# Reading the interface between a nanobody and UPF0125 protein PSAKL28_07120

The target is the UPF0125 protein PSAKL28_07120 from Pseudomonas, and the binder is a 113-residue nanobody.

Target sequence: MLSVSGPNNLRVEVVYATAERQWLLAVDVAPGTTLREAVRLSGIAEQVPGLDVGACPLGIFGKVVNEAAQQAVAEGDRIELYRPLLIDPKEVRKQRAAKVARVFKKAKR

Starting nanobody: DVQLVESGGGLVQPGGSLRLSCAASESISSYYVMAWYRQGPGEQRELVAVIYLNGGTEYADSVKGRFTISRDNAKNMVYLLMSNLRPEDTAVYYCNRGLAGPWGQGTQVTVSS

Computed backbone of the complex, before any changes:
């Protein structure tokens, strides 16, 4: 599943790093595979305990790809998983409270 | 492509300080991460410090409390302030956008002792 041998497959890499450790995985994927799909197929979620891959922005060369679930990979892409942006702890708590309030408000209405 | 030019290295005594600079040829305000790496003689390149777009930072245990990474998006600069330097900090230091290459020329830091 993770590595599909074939003449049309694309070789991409998936990287996650902290200051203490780096994970670099390679995966062969079919043409048309999106960045999000390639990350899933790489198996990086299984190798990094506690990593919520779905919450990680994905990027290439330091820039986030906003449409990572729709954008297909290219041969040789190195997909970077970033930890989600953290702002002031007060702002993070405020954003979380606002998100909970929106969900709760929608459920009441 | 963006060019990253490292500078500020040199020869310094143990316990000394240096500030490394990384000048970018284009705006860095869109980069989610900027990082400093280093490579000592005969060693693999290692991550030293990361700064995120929101100002958050992470450091390797070996430099925690001694090094400070910062970014100035208006000037397209990333800095590494190194204090209480040790001979073990001797390396070529590289600035990078993202979590892996490509790599520039780097700047040599030599801590004599």
């Amino acid at each position: 599943m993770l590595s599909v041998s074939g003449p049309n497959n694309l070789r991409v890499e998936v990287v996650y790093a902290t200051a203490e450790r780096q994970w670099l995985l390679a995966v062969d994927v079919a043409p048309g595979t999106t960045l999000r799909e390639a990350v899933r197929l790489s198996g990086i979620a299984e190798q990094v305990p506690g990593l919520d891959v779905g919450a990680c922005p994905l990027g290439i060369f330091g820039k986030v790809v906003n449409e990572a679930a729709q954008q297909a990979v290219a041969e040789g892409d190195r997909i970077e998983l970033y930890r989600p942006l953290l702002i002031d702890p007060k702002e993070v708590r405020k954003q979380r409270a606002a998100k909970v309030a929106r969900v709760f408000k929608k459920a009441k209405r | 492509d963006v060019q990253l030019v490292e500078s500020g290295g040199g020869l310094v005594q143990p316990g000394g300080s240096l500030r490394l600079s990384c000048a970018a040829s284009e705006s860095i305000s869109s980069y989610y991460v900027m990082a400093w790496y280093r490579q000592g003689p005969g060693e693999q390149r290692e991550l030293v410090a990361v700064i995120y777009l929101n100002g958050g930072t992470e450091y390797a245990d070996s430099v925690k409390g001694r090094f400070t990474i910062s970014r100035d998006n208006a000037k397209n600069m990333v800095y590494l302030l190194m204090s209480n330097l040790r001979p073990e900090d001797t390396a070529v230091y590289y600035c990078n956008r993202g979590l892996a290459g490509p790599w520039g020329q780097g700047t040599q830091v030599t801590v004599s002792s």

All structures and effects on binding come from a prediction model, and none is measured. Numbering runs sequentially along each chain, without an antibody scheme.

The nanobody starts with all three CDR loops engaged. CDR1 lies against the target's Gly62–Val64 loop, Pro57 and Tyr82. CDR2 meets target Arg83, Leu85 and Leu86. CDR3 reaches target Phe61 and the strand residues Val15, Arg78, Glu80 and Tyr82, while the framework sits beside target Ala19 and Glu20.

Each variant is built on, and compared with, the best design so far, called the template. Changes always refer to the binder.

## 1. Y31P

Tyr31 in CDR1 rests against target Lys63. For Y31P, predicted binding is lower. The model cannot place the variant reliably. Proline removes the aromatic ring and restricts the backbone, and either could unsettle the loop.

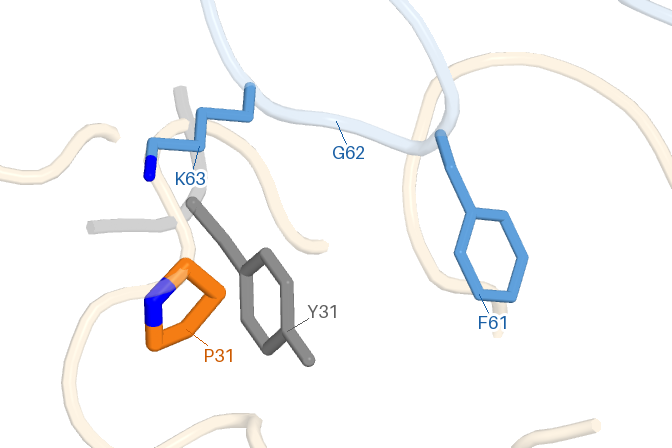
Y31P near target Phe61, Gly62 and Lys63, with the old side chain gray, the new one orange and target residues blue. Here and below, any dashes link polar atoms that lie close in one sampled model; the text counts only contacts that most of the models share.

## 2. Y31F and G56D

Tyr31 leans on target Lys63, while Gly56 in CDR2 has no consistent partner. Predicted binding is enhanced by this pair, which becomes the template.

Phe31 contacts target Gly62 as well as Lys63. Asp56 forms a salt bridge with target Arg83, against which binder Glu58 no longer packs. A better-seated ring and an added charge pair are both plausible causes, and this variant cannot separate them.

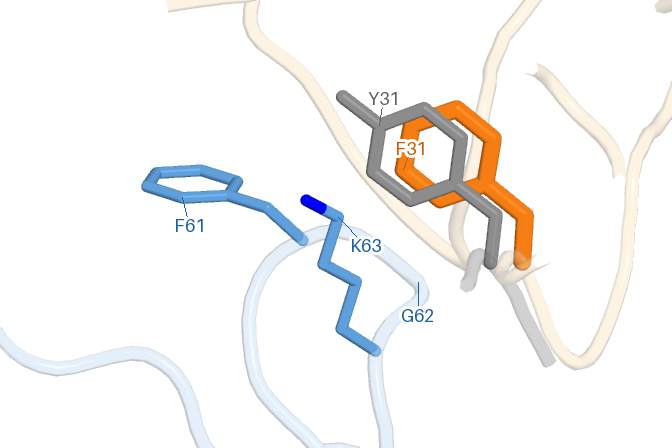
Y31F beside target Phe61, Gly62 and Lys63.

## 3. Y32W and A100L

Tyr32 in CDR1 nestles among target Pro57, Val64, Tyr82 and Leu85. It hydrogen-bonds to the backbone of Arg83 and Leu85, and its own backbone pairs with Gly62. Ala100 in CDR3 touches target Arg78. The predicted verdict on binding is about steady, so the template stays.

Trp32 keeps most of these contacts but loses Leu85 and the bond to Arg83. Leu100 reaches target Val15, Gln22 and Leu24 and makes a backbone hydrogen bond to Arg78. Gains and losses may cancel.

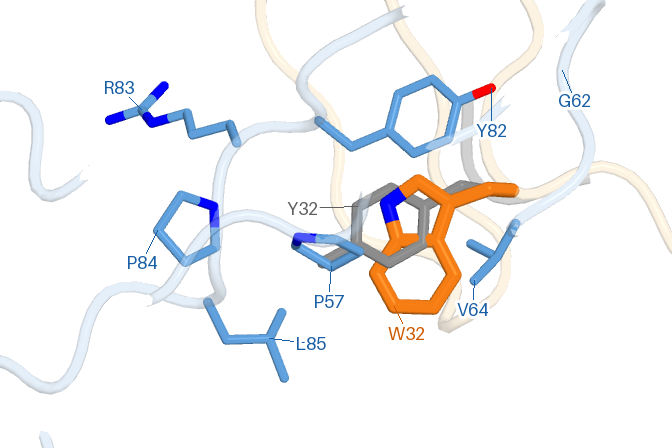
Y32W among target Pro57, Val64, Tyr82 and Leu85.

## 4. Y32W and D56A

Tryptophan again replaces Tyr32 in its niche by target Pro57, Val64 and Tyr82, and alanine replaces Asp56, the partner of target Arg83. Binding is predicted to weaken relative to the template.

No dependable arrangement emerges. Losing the salt bridge is a reasonable suspect, but Trp32 may also carry a cost that Leu100 previously masked.

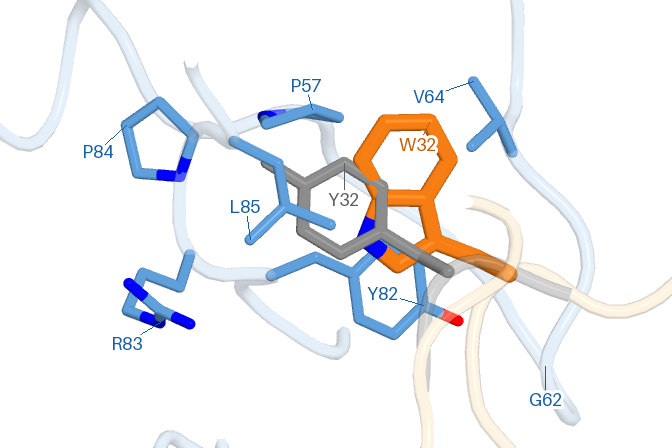
Y32W with target Pro57, Gly62, Val64 and Tyr82 to Leu85.

## 5. N54W

Asn54 in CDR2 lies against target Leu85. For N54W, computed binding is lower. The complex is too uncertain for contacts to be read. A large ring might seem to suit a leucine neighbor, but it may crowd this turn.

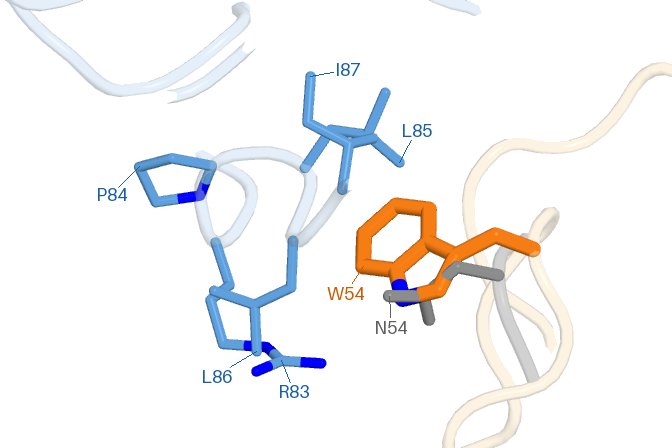
N54W alongside target Arg83 to Ile87.

## 6. Y32R

Tyr32 combines packing around target Pro57, Val64 and Tyr82 with hydrogen bonds to the target backbone. Predicted binding is greatly diminished by Y32R, and the model finds no convincing fit. A flexible, charged side chain probably substitutes poorly for a ring in this largely nonpolar niche.

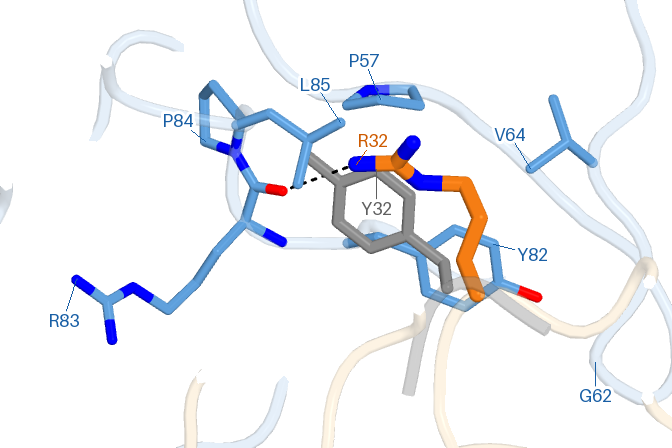
Y32R among target Pro57, Val64, Tyr82 and Leu85.

## 7. V33L

Val33 in CDR1 sits against target Tyr82. The predicted verdict is improved binding, and V33L joins the template.

Leu33 has the same partner, while a backbone hydrogen bond between binder Arg97 and target Gly62 disappears. The contacts alone do not explain the gain, though the longer side chain may cover the ring more snugly.

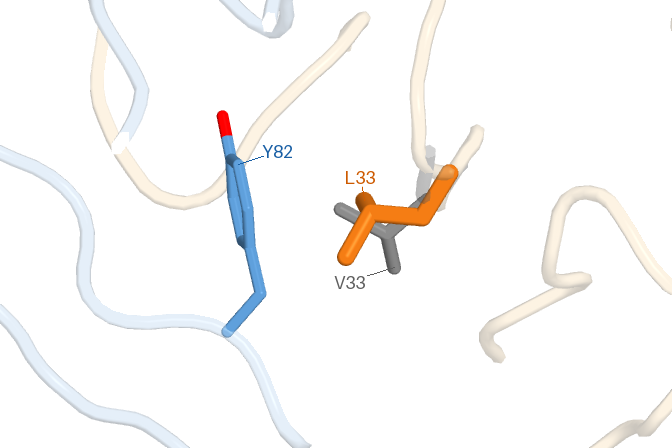
V33L next to target Tyr82.

## 8. G98N and L99R

In CDR3, Gly98 only grazes target Gly62 and Glu80. Leu99 lies across target Val15, Tyr16, Ala17, Glu80 and Tyr82, with a backbone hydrogen bond to Glu80. The prediction is for much weaker binding than the template's.

Asn98 touches and hydrogen-bonds to Glu80, but Arg99 retains only Ala17, and binder Leu33 loses Tyr82. New polar contacts apparently cannot replace the lost hydrophobic packing, although neither change is tested alone.

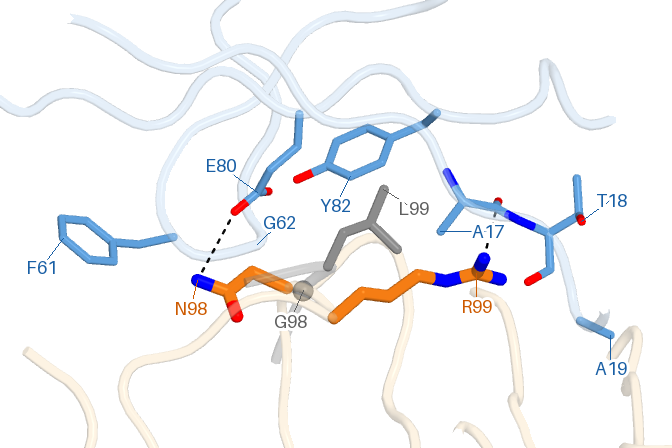
G98N and L99R near target Ala17, Glu80 and Tyr82.

## 9. Y52D

Tyr52 in CDR2 rests against target Arg83 and Leu85. For Y52D, predicted binding is far lower, with no reliable placement. Aspartate could in principle pair with the arginine, but it lacks the broad ring that probably supports both target side chains.

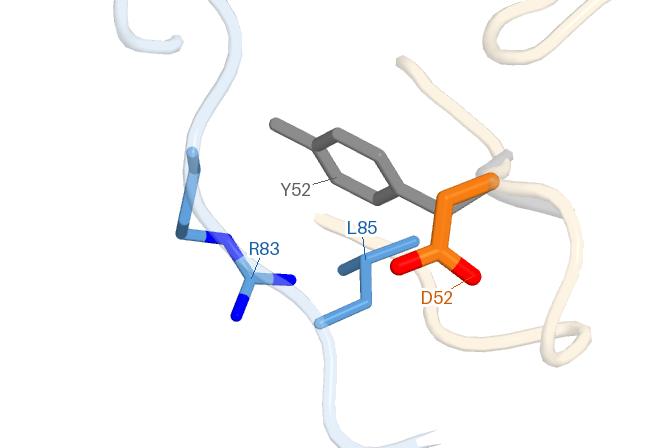
Y52D overlaid on the template's pose, with target Arg83 and Leu85.

## 10. L33S and Y59G

Leu33 contacts target Tyr82, while Tyr59 in CDR2 just brushes target Ala19 and Glu20. Predicted binding is sharply diminished by the pair.

Neither new residue keeps a lasting contact. Serine gives up the nonpolar surface facing Tyr82, and glycine may loosen the nanobody's own structure. Either could be responsible.

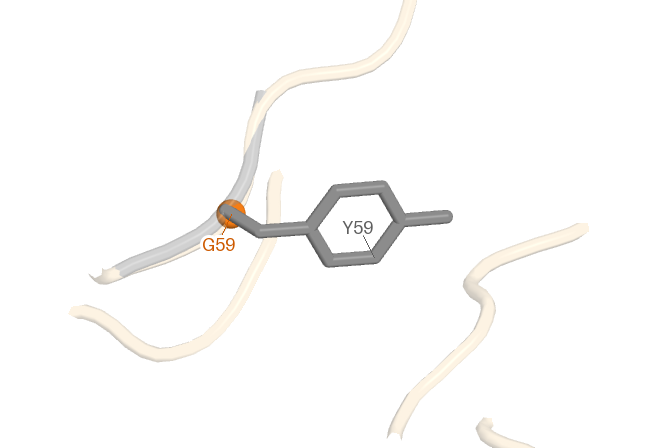
Y59G with the template overlaid on the new pose, and no target residue close enough to draw.

## 11. S30N

Ser30 in CDR1 makes only glancing contact with target Gly62 and Lys63. The computed verdict on binding is essentially steady, and the template keeps its serine. Asn30 is just as peripheral, which suggests that little depends on this swap of small polar residues.

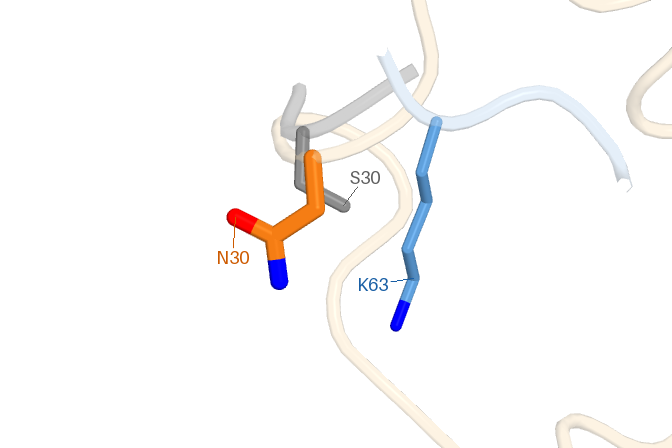
S30N near target Lys63.

## 12. F31R

Phe31 covers target Gly62 and Lys63. Binding is predicted to weaken greatly relative to the template, and the variant has no well-defined position on the target. Arginine removes the ring and brings a positive charge near Lys63, both of which are likely to be unfavorable.

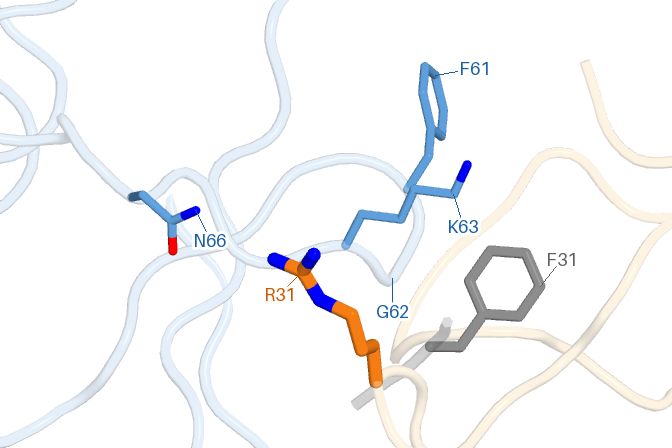
F31R overlaid on the template's pose, with target Phe61, Gly62, Lys63 and Asn66.

## 13. P102K

Pro102 in CDR3 sits against target Phe61. For P102K, predicted binding is much higher, and the change is carried forward.

Lys102 itself hardly reaches Phe61. Instead, binder Ala100 moves from target Arg78 to Phe61, and binder Leu99 gains a backbone hydrogen bond to Arg78. Removing proline may let the loop settle better, and nothing here shows that the lysine's charge matters.

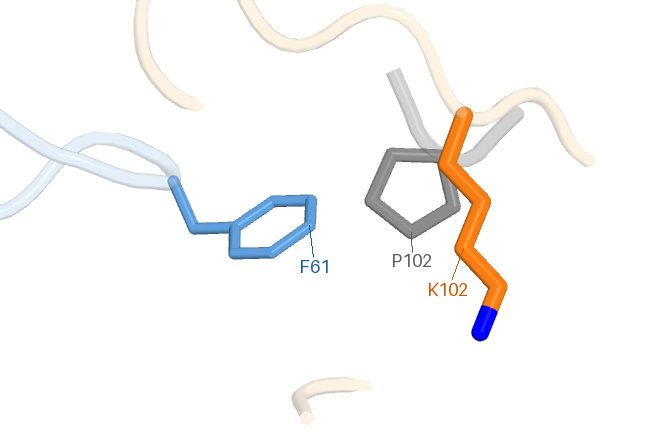
P102K beside target Phe61.

## 14. Y52Q and D56P

Tyr52 lies against target Arg83 and Leu85, and Asp56 pairs with that same arginine. Predicted binding is severely diminished by these changes, leaving no trustworthy model of the complex. Ring and charge vanish together, and proline may distort CDR2, so the blame cannot be divided.

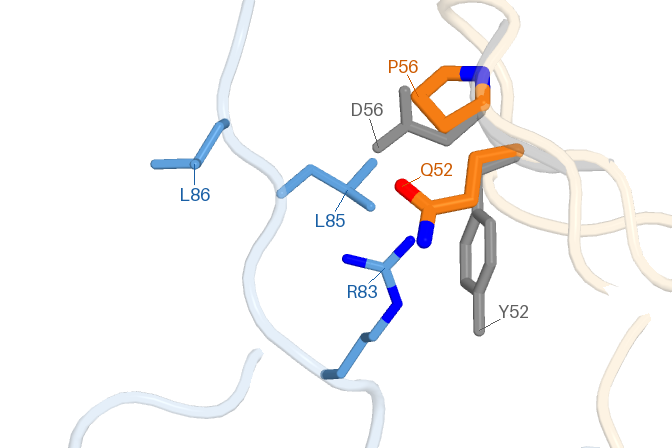
Y52Q and D56P overlaid on the template's pose, with target Arg83, Leu85 and Leu86.

## 15. E26W

Glu26 in CDR1 forms a salt bridge with target Lys63. The predicted verdict is much worse binding.

Trp26 finds no stable partner. CDR3 also slips back: Ala100 returns from target Phe61 to Arg78, and Leu99 loses its bond to Arg78. The charge pair probably helps position the whole binder.

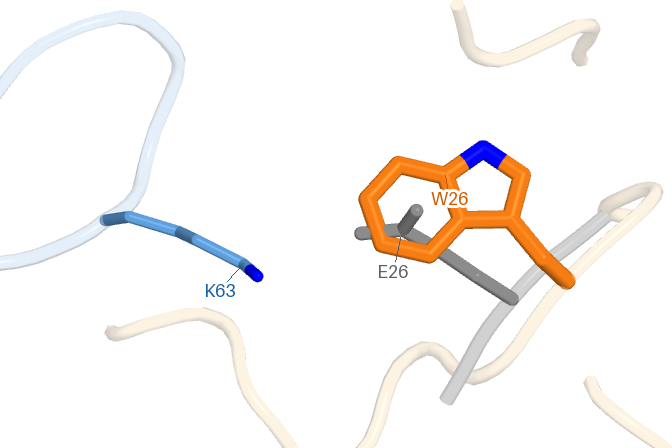
E26W near target Lys63.

## 16. A100G

Ala100 now rests against target Phe61. Computed binding is weakened relative to the template.

Gly100 only skims target Phe61, Arg78 and Glu80. Binder Leu99 loses target Tyr16, although binder Arg97 gains a hydrogen bond to the Phe61 backbone. The methyl group likely supplies useful packing and steadies the loop.

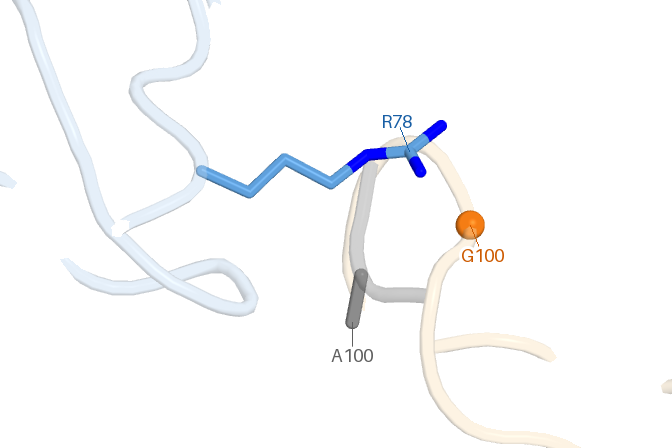
A100G near target Arg78, with the template overlaid on the new pose.

## 17. Y32N

Tyr32 still fills the space among target Pro57, Val64, Tyr82 and Leu85, bonding to the backbone of Gly62 and Arg83. For Y32N, predicted binding is far lower, and the binding mode is uncertain. Asparagine can hydrogen-bond, but it is probably too short and polar to fill this space.

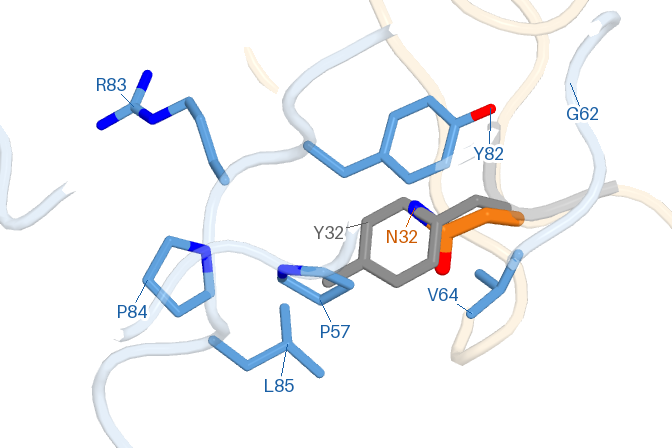
Y32N among target Pro57, Val64, Tyr82 and Leu85.

## 18. Y52R

Tyr52 spans target Arg83 and Leu85. Predicted binding is strongly diminished by Y52R, and the model settles on no clear arrangement. Repulsion from Arg83 may contribute, but aspartate also fares badly here, so loss of the ring is the likelier common cause.

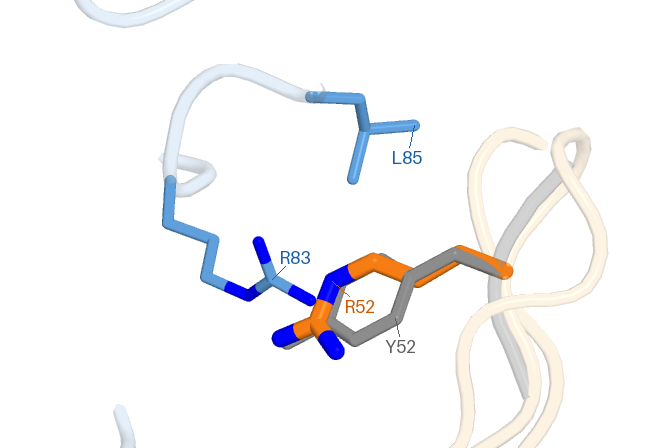
Y52R overlaid on the template's pose, with target Arg83 and Leu85.

## The resulting design

The best design is variant 13, which carries Y31F, V33L, G56D and P102K. Its interface is modelled with confidence, and it is predicted to bind far better than the starting nanobody.

Final sequence: DVQLVESGGGLVQPGGSLRLSCAASESISSFYLMAWYRQGPGEQRELVAVIYLNGDTEYADSVKGRFTISRDNAKNMVYLLMSNLRPEDTAVYYCNRGLAGKWGQGTQVTVSS

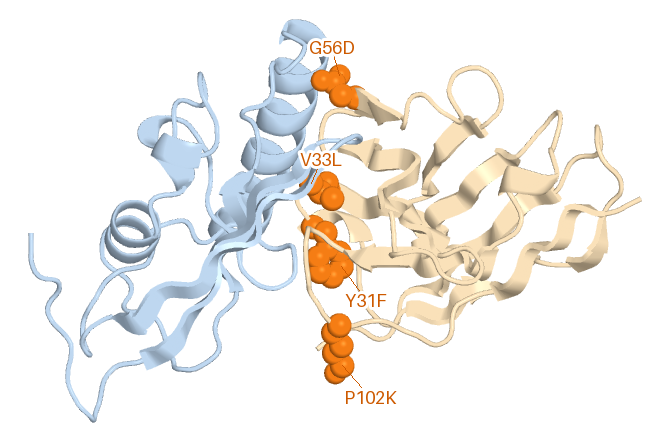
The final complex, with the target pale blue, the binder pale orange and side chains that differ from the start as orange spheres.

## What this target wants

The predictions favor an aromatic and hydrophobic center. Binder Tyr32 fills the niche formed by target Pro57, Val64, Tyr82 and Leu85, with tryptophan tolerated only alongside Leu100. Position 31 suits a ring over target Gly62 and Lys63, as does position 52 against target Arg83 and Leu85. Leucine suits position 33, facing target Tyr82, and Leu99 covers the neighboring strands.

Around this center, they favor acidic partners for the target's basic residues: Glu26 for Lys63, and Asp56 with Glu58 for Arg83, although Asp56 is never tested alone. In CDR3, they favor a side chain at position 100 and lysine over proline at 102, probably for the sake of loop shape.

The models argue against charged or small polar replacements for the central rings and leucines, proline at 31, tryptophan at 26 or 54, and glycine at 100.